# Mutational analysis of a nanobody designed against baseplate protein W

The target is baseplate protein W, possibly a single domain of it. Its binding site combines a largely hydrophobic helical face with neighboring strands and polar loops.

Target sequence: MTARYLGMNRSDGLTVTDLEHISQSIGDILRTPVGSRVMRRDYGSLLASMIDQPQTPALELQIKVACYMAVLKWEPRVTLSSVTTARSFDGRMTVTLTGQHNDTGQPLSLTIPVS

Starting nanobody (VHH) sequence: QVQLVESGGGLVQAGGSLRLSCAASGNYSRFNRVGWYRQTPGSQRELVATIAGIGNSYAGNTNYVDSVKGRFTISGDNAKNTVYLQMSSLKPEDTAVYYCNLAFFDLERGEIENYWGQGTQVTVSS

Here is the predicted structure of the unmutated complex.
């Protein structure tokens, strides 16, 4: 809803919105393995070790919890209402997050590729 | 089951201060979010402030809606399983019923669950 730009990610000089920044932030959180950053070893998520395993209902639950915990810890601008996962036939996974943007109260829905 | 008890509301003159409390009990995840919401008659509840976690082991990141930034402070006391909303420089526009919300991922249901308190009235007179 609310647009804000940083100017630094514009290929044509256009503004990057707050939602685009939040989407990039959450994508980075979910794709960064915990322990992989030298300066911030607790940053990231546990998803990398989970997404290579055979899909079961238990694994799906674990993936949802890992997403919830990582976003809760590292992205305070978002309050989540739901986490769903989808996997294509080629094994690629996406996560769909719904909730609200905390600064404005506006609803949001983000689809984040994680594999 | 989770129970939330709000307290600390009341009548205050404009420019005054109040501190709301939300005490949580029951079985909930240490990885939770607590929010304060407010509602006036005929309107939907609106977010006021959030803090990551009661009684959890990670940093309590906070966020505020623009209309209360600089005036309201959300904080927690892990030993008491209680979240506070310190309200300063109160305006008549802050008059509302204030509700505490606790949200967490419920492993048994596989979903994010929300629990609400009963609400506490805050009235700011001019």
């Amino acid at each position: 809803m609310t647009a804000r730009y940083l100017g630094m990610n514009r290929s044509d000089g256009l503004t990057v919105t707050d939602l685009e920044h939040i989407s990039q932030s959450i994508g980075d959180i979910l794709r960064t393995p915990v322990g992989s950053r030298v300066m911030r070893r607790d940053y990231g998520s546990l998803l990398a070790s989970m997404i290579d395993q055979p899909q079961t209902p238990a694994l799906e639950l674990q993936i949802k919890v890992a997403c919830y915990m990582a976003v809760l810890k590292w992205e305070p601008r978002v309050t989540l209402s739901s986490v769903t996962t989808a996997r294509s036939f080629d094994g690629r996974m996406t996560v769909t997050l719904t909730g609200q943007h905390n600064d404005t109260g506006q609803p949001l829905s983000l689809t984040i590729p994680v594999s | 089951q989770v129970q939330l008890v709000e307290s600390g509301g009341g009548l205050v003159q404009a420019g005054g201060s109040l501190r709301l409390s939300c005490a949580a009990s029951g079985n909930y995840s240490r990885f939770n979010r607590v929010g304060w919401y407010r509602q006036t008659p005929g309107s939907q509840r609106e977010l006021v402030a959030t803090i990551a976690g009661i009684g959890n082991s990670y940093a309590g990141n906070t966020n505020y809606v623009d209309s209360v930034k600089g005036r309201f402070t959300i904080s927690g006391d892990n030993a008491k399983n209680t979240v506070y909303l310190q309200m300063s420089s109160l305006k008549p526009e802050d008059t509302a019923v204030y509700y505490c919300n606790l949200a967490f991922f419920d492993l048994e249901r596989g979903e994010i669950e929300n629990y609400w308190g009963q609400g506490t009235q805050v009235t700011v007179s001019s």

Numbering is sequential along each chain and follows no antibody convention. All structures and effects on binding are computed, and none has been tested experimentally. Each mutant is made from, and compared with, the best design so far.

## Y58H and F105Y

For Y58H with F105Y, the prediction is severely impaired binding. Originally, Tyr58 in CDR2 grazes target Leu72, while Phe105 in CDR3 rests against the target's helical Leu61, Lys64, Val65 and Tyr68. The mutant cannot be placed reliably. An added hydroxyl may suit that nonpolar patch poorly, but either mutation could be responsible.

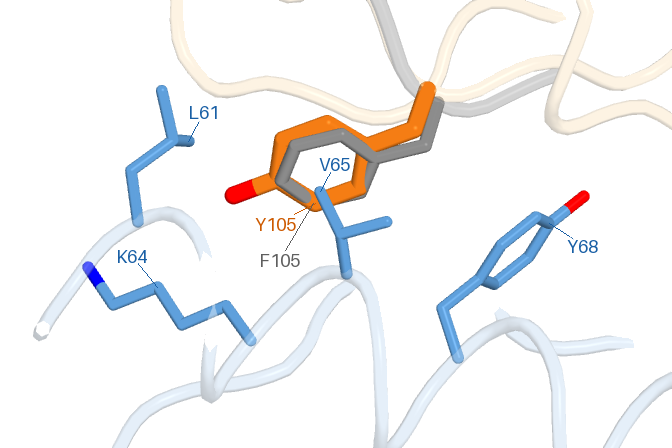
F105Y beside target Leu61, Lys64, Val65 and Tyr68, with the old side chain gray, the new one orange and target residues blue. Only one of the repeated predictions is pictured each time, with dashes for its possible hydrogen bonds; the description keeps to bonds found in a majority of the models.

## F104L

The F104L mutant is predicted to perform far worse than the starting design. Phe104 in CDR3 only brushes target Tyr68, yet leucine leaves no dependable binding mode. So slight a contact does not explain the loss.

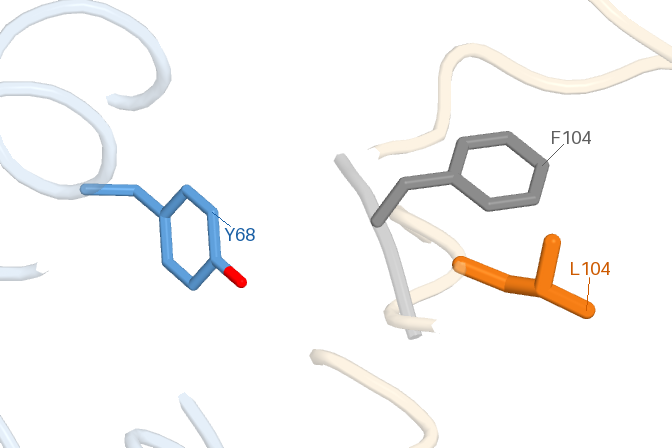
F104L beside target Tyr68.

## F31L

When modeled, F31L appears to leave binding essentially unaffected. Phe31 in CDR1 lies against target Met69; leucine, also hydrophobic, keeps that contact and adds target Tyr68. Binder Asn63 loses its hydrogen bond to target Asp103, perhaps offsetting the gain. The mutation is not retained.

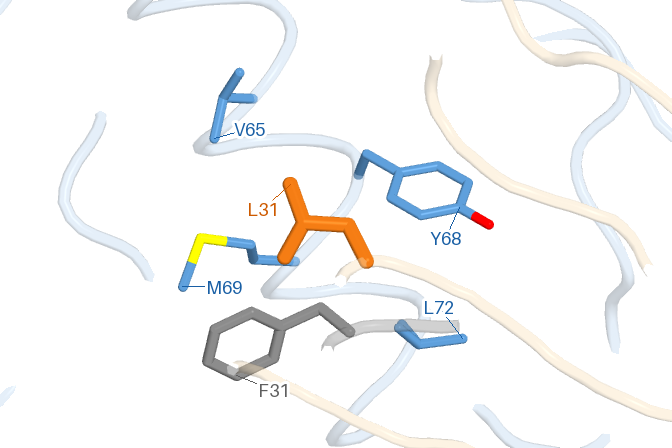
F31L with target Val65, Tyr68, Met69 and Leu72.

## I112A

Next is I112A, predicted to reduce binding sharply. Ile112 in CDR3 bridges the target's helical Tyr68 and strand residues Leu80, Ser81 and Ser82. Alanine yields no credible complex, plausibly because a methyl group cannot fill this space.

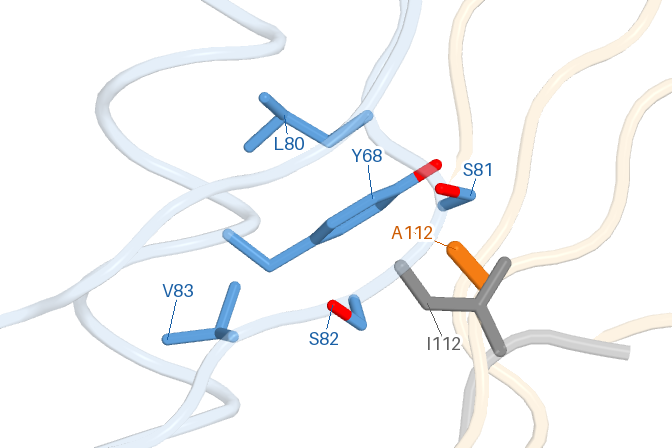
I112A with target Tyr68, Leu80, Ser81, Ser82 and Val83.

## N32E and R33D

Modeling N32E with R33D indicates greatly impaired binding. In CDR1, Asn32 skims target Tyr68 and Leu72, and Arg33 leans on target Leu72 and Thr79. The mutant has no reliable placement. Two carboxylates may be costly to desolvate against this uncharged surface, although their effects cannot be separated.

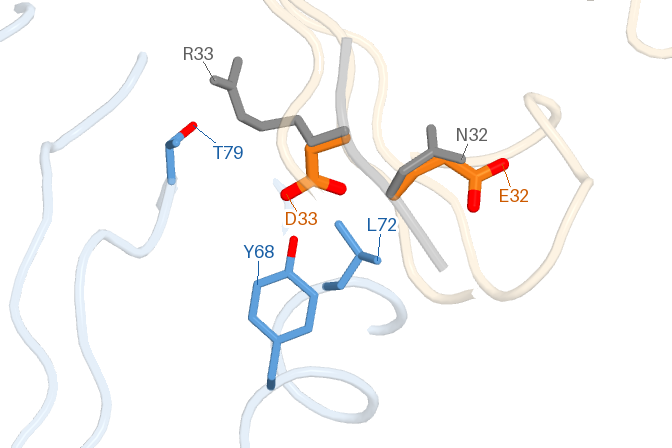
N32E and R33D overlaid on the earlier design's pose, with target Tyr68, Leu72 and Thr79.

## A52L

The A52L mutant is expected to perform far worse than the starting design. Ala52 in CDR2 contacts target Leu72; leucine also reaches target Lys73, but the nanobody shifts. Hydrogen bonds form to target Thr79 and Leu80, while those to target Tyr68, Lys73 and Asp103 disappear. The extra bulk probably prevents the original fit.

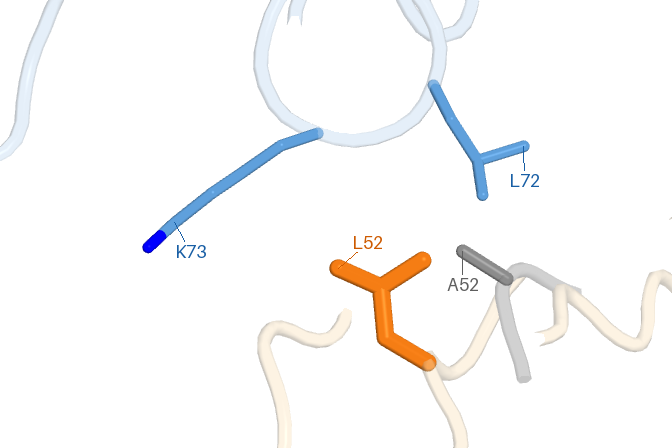
A52L beside target Leu72 and Lys73.

## I112R

In the model, I112R appears to impair binding severely. Isoleucine's packing between target Tyr68 and the adjacent strand gives way to an uncertain complex. A long, charged side chain presumably fits poorly where a compact hydrocarbon sat.

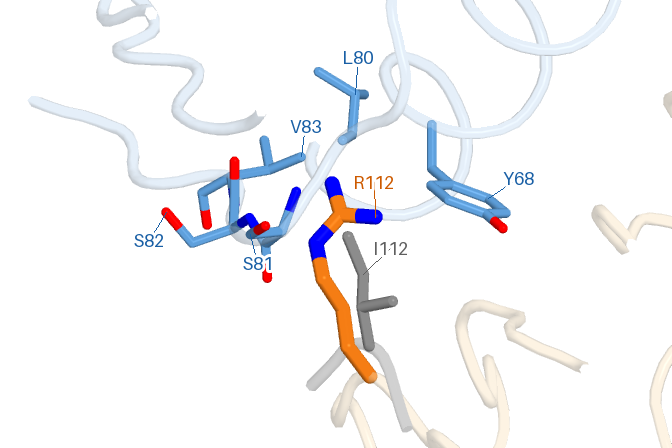
I112R overlaid on the earlier design's pose, with target Tyr68 and Leu80 through Val83.

## G53R

With G53R, the prediction is enhanced binding. Gly53 in CDR2 has no consistent target contact, and arginine merely grazes target Leu72. Elsewhere, binder Asn32 settles against target Tyr68 and Leu72, and binder Asn63 switches its hydrogen bond from target Asp103 to the backbone of target Pro76. Binder Phe31 leaves target Met69, and binder Ala103 loses its backbone hydrogen bond to target Tyr68. The benefit may therefore be indirect. G53R is carried forward.

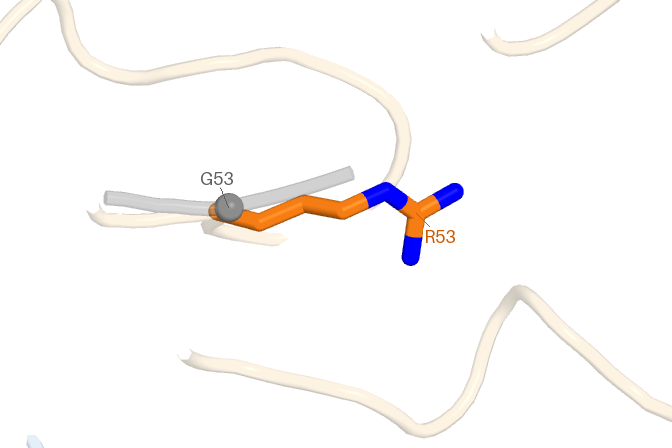
G53R, with no target residue near enough to be drawn.

## A52G

The computed result for A52G is impaired binding. Alanine's contact with target Leu72 becomes marginal without the methyl group. Since leucine also fares badly, this position seems to favor a small side chain.

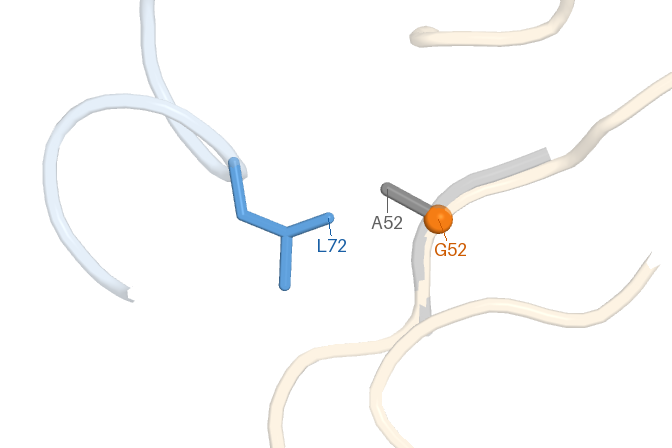
A52G beside target Leu72.

## F31N

The F31N mutant is predicted to outperform the best design so far. Binder Phe31 now lacks a steady partner, whereas asparagine meets target Met69. Binder Asn63 trades its hydrogen bond to target Pro76 for one to target Asp103, and binder Asn32 loses its packing. The smaller, polar residue may fit this loop arrangement more easily. F31N is retained alongside G53R.

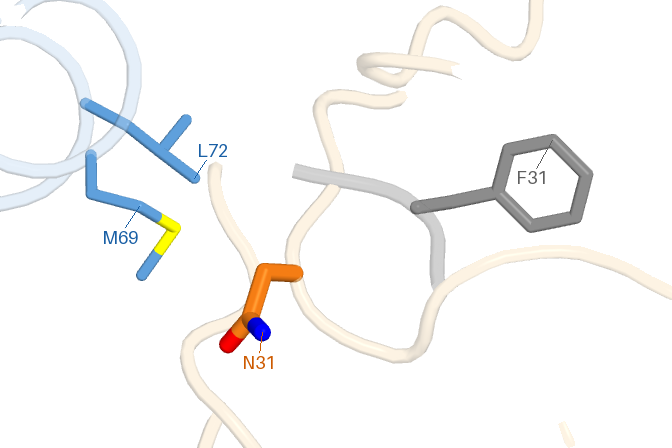
F31N with target Met69 and Leu72, the old binder overlaid on the new pose.

## I112G

When modeled, I112G appears to weaken binding. Glycine replaces isoleucine's packing across the target helix and strand with a hydrogen bond between its backbone and that of target Ser81. The nanobody shifts, rearranging the contacts of its Arg33, Tyr37 and Leu47. New hydrogen bonds apparently cannot compensate for the missing hydrophobic side chain.

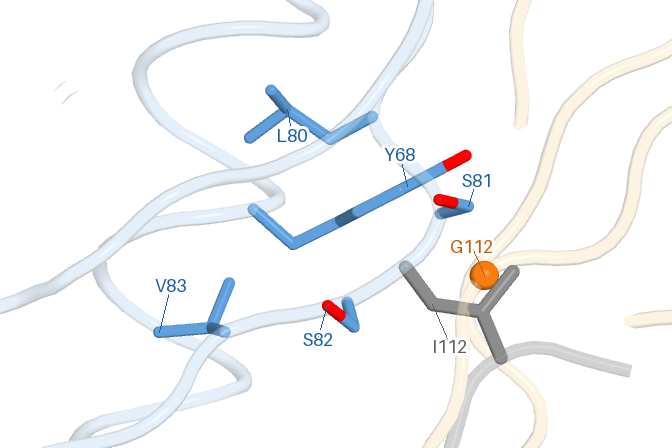
I112G with target Tyr68 and Leu80 through Val83.

## N31M and R33D

The next pair, N31M and R33D, is predicted to reduce binding greatly. Beforehand, binder Asn31 contacts target Met69, while binder Arg33 lies against target Leu72 and Thr79 and hydrogen-bonds to the latter. Afterward, no convincing complex emerges. Aspartate lacks arginine's reach and hydrogen-bond donors, but methionine may also contribute.

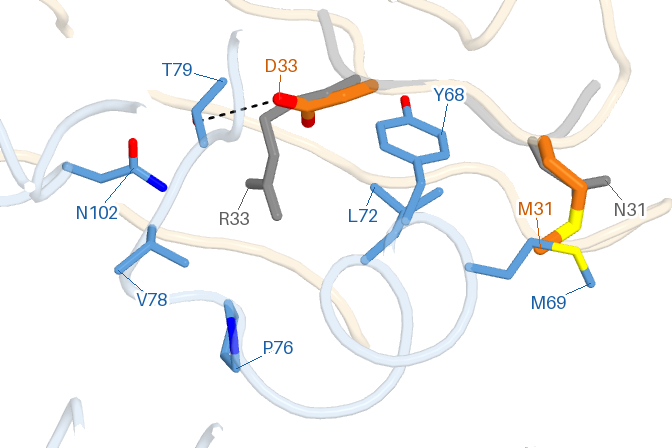
N31M and R33D among target residues including Met69, Leu72 and Thr79.

## T50K and A103N

For T50K with A103N, the model indicates improved binding. Thr50 in CDR2 scarcely reaches target Thr79, Gln100 and Asn102; the longer lysine hydrogen-bonds to each. Ala103 in CDR3 only brushes target Tyr68, whereas asparagine forms backbone and side-chain hydrogen bonds with it, rests against target Thr79 and bonds to the backbone of target Leu80.

Elsewhere, binder Asn63 regains its bond to target Pro76, while binder Ala52 and Asn61 lose contacts with target Leu72. Both mutations plausibly satisfy polar groups on the target, so neither earns sole credit. Both are carried forward.

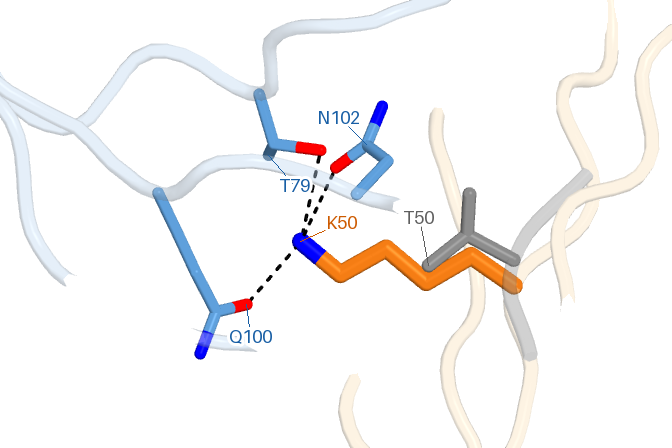
T50K with target Thr79, Gln100 and Asn102.

## L107I

The L107I mutant is expected to perform on a par with the best design so far. Either isomer in CDR3 only skims target Leu61 and Val65, so branching probably matters little here. Leucine stays.

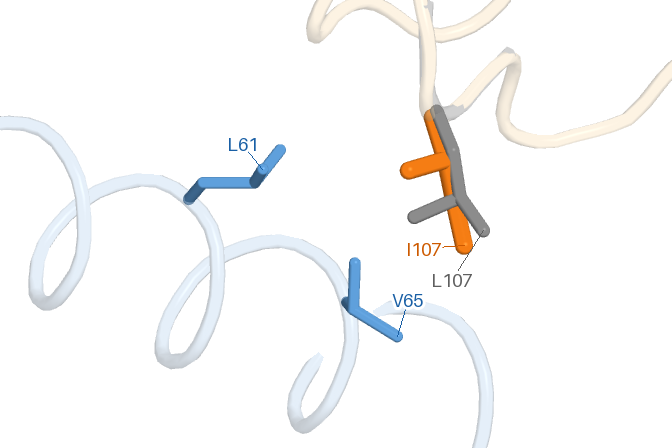
L107I beside target Leu61 and Val65.

## R33E and K50D

Modeled together, R33E and K50D appear to impair binding severely. Binder Arg33 and Lys50 both hydrogen-bond to target Thr79, and the lysine also to target Gln100 and Asn102. The mutant has no trustworthy placement, suggesting that shorter, acidic side chains cannot sustain this network.

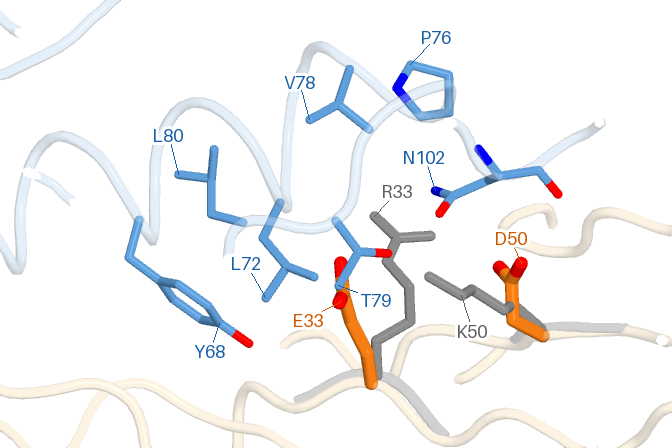
R33E and K50D overlaid on the earlier design's pose, with target residues including Thr79 and Asn102.

## G110Y

With G110Y, the prediction is essentially unchanged binding. Gly110 in CDR3 lightly touches target Leu61 and Lys64, and tyrosine lies more fully against that leucine. The added contact brings no evident benefit, and glycine stays.

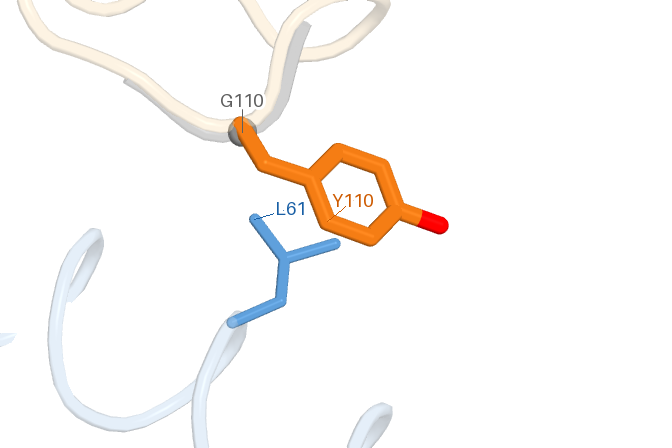
G110Y beside target Leu61.

## R33G and R53M

Modeling R33G with R53M indicates impaired binding. Binder Gly33 gives up arginine's hydrogen bond and packing with target Thr79 and only grazes target Tyr68 and Leu72. Binder Met53, like arginine, hardly reaches target Leu72. Other contacts form with target Leu72, Lys73 and Pro76, but binder Tyr37 and Lys50 lose their bonds to target Gln100. A weakened polar network is a plausible cause, though neither mutation is isolated.

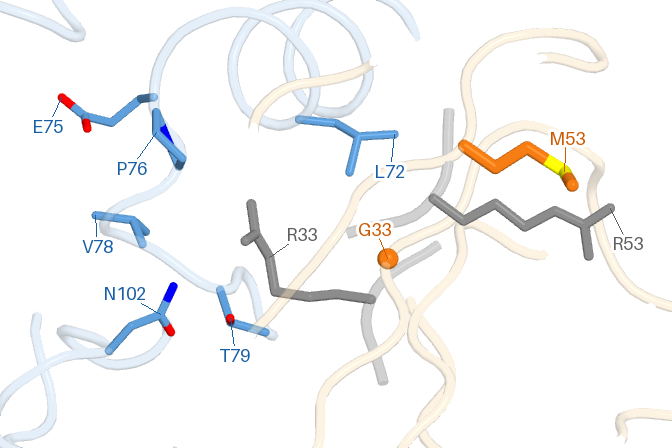
R33G and R53M with target residues including Leu72, Pro76 and Thr79.

## The design carrying F31N, T50K, G53R and A103N

The best design overall combines these four mutations. It is predicted to bind far better than the starting nanobody, through a confidently modeled interface.

Final sequence: QVQLVESGGGLVQAGGSLRLSCAASGNYSRNNRVGWYRQTPGSQRELVAKIARIGNSYAGNTNYVDSVKGRFTISGDNAKNTVYLQMSSLKPEDTAVYYCNLNFFDLERGEIENYWGQGTQVTVSS

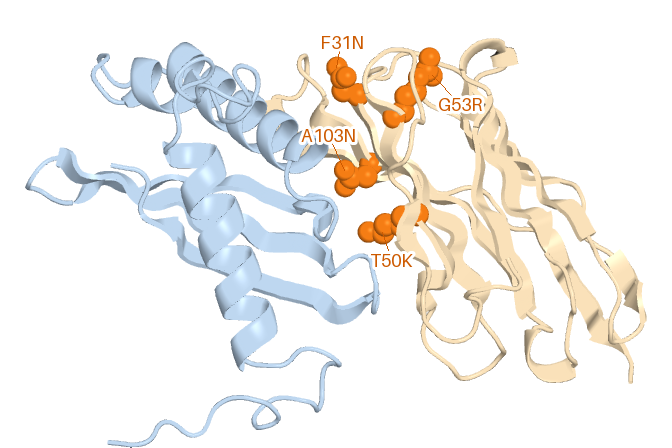
The final complex, with the target pale blue, the binder pale orange and side chains that differ from the start as orange spheres.

The predictions favor a binder that pairs hydrophobic packing with a hydrogen-bond network. Its aromatic Phe105 covers the target helix, and its branched Ile112 spans helix and strand, with Ile54 and Asn31 meeting the helix farther along. Long, basic donors at binder positions 33 and 50 and an amide at 103 converge around target Thr79. Framework residues Tyr37, Leu47 and Asn63 extend the interface around target Gln100 and Asn102.

The models also favor keeping the binder's small Ala52, along with Arg53 and Phe104 despite their slight contacts. They argue against shrinking or charging position 112 and adding bulk at 52. Acidic residues at 32, 33 and 50 also appear unfavorable, although that evidence comes only from paired mutations.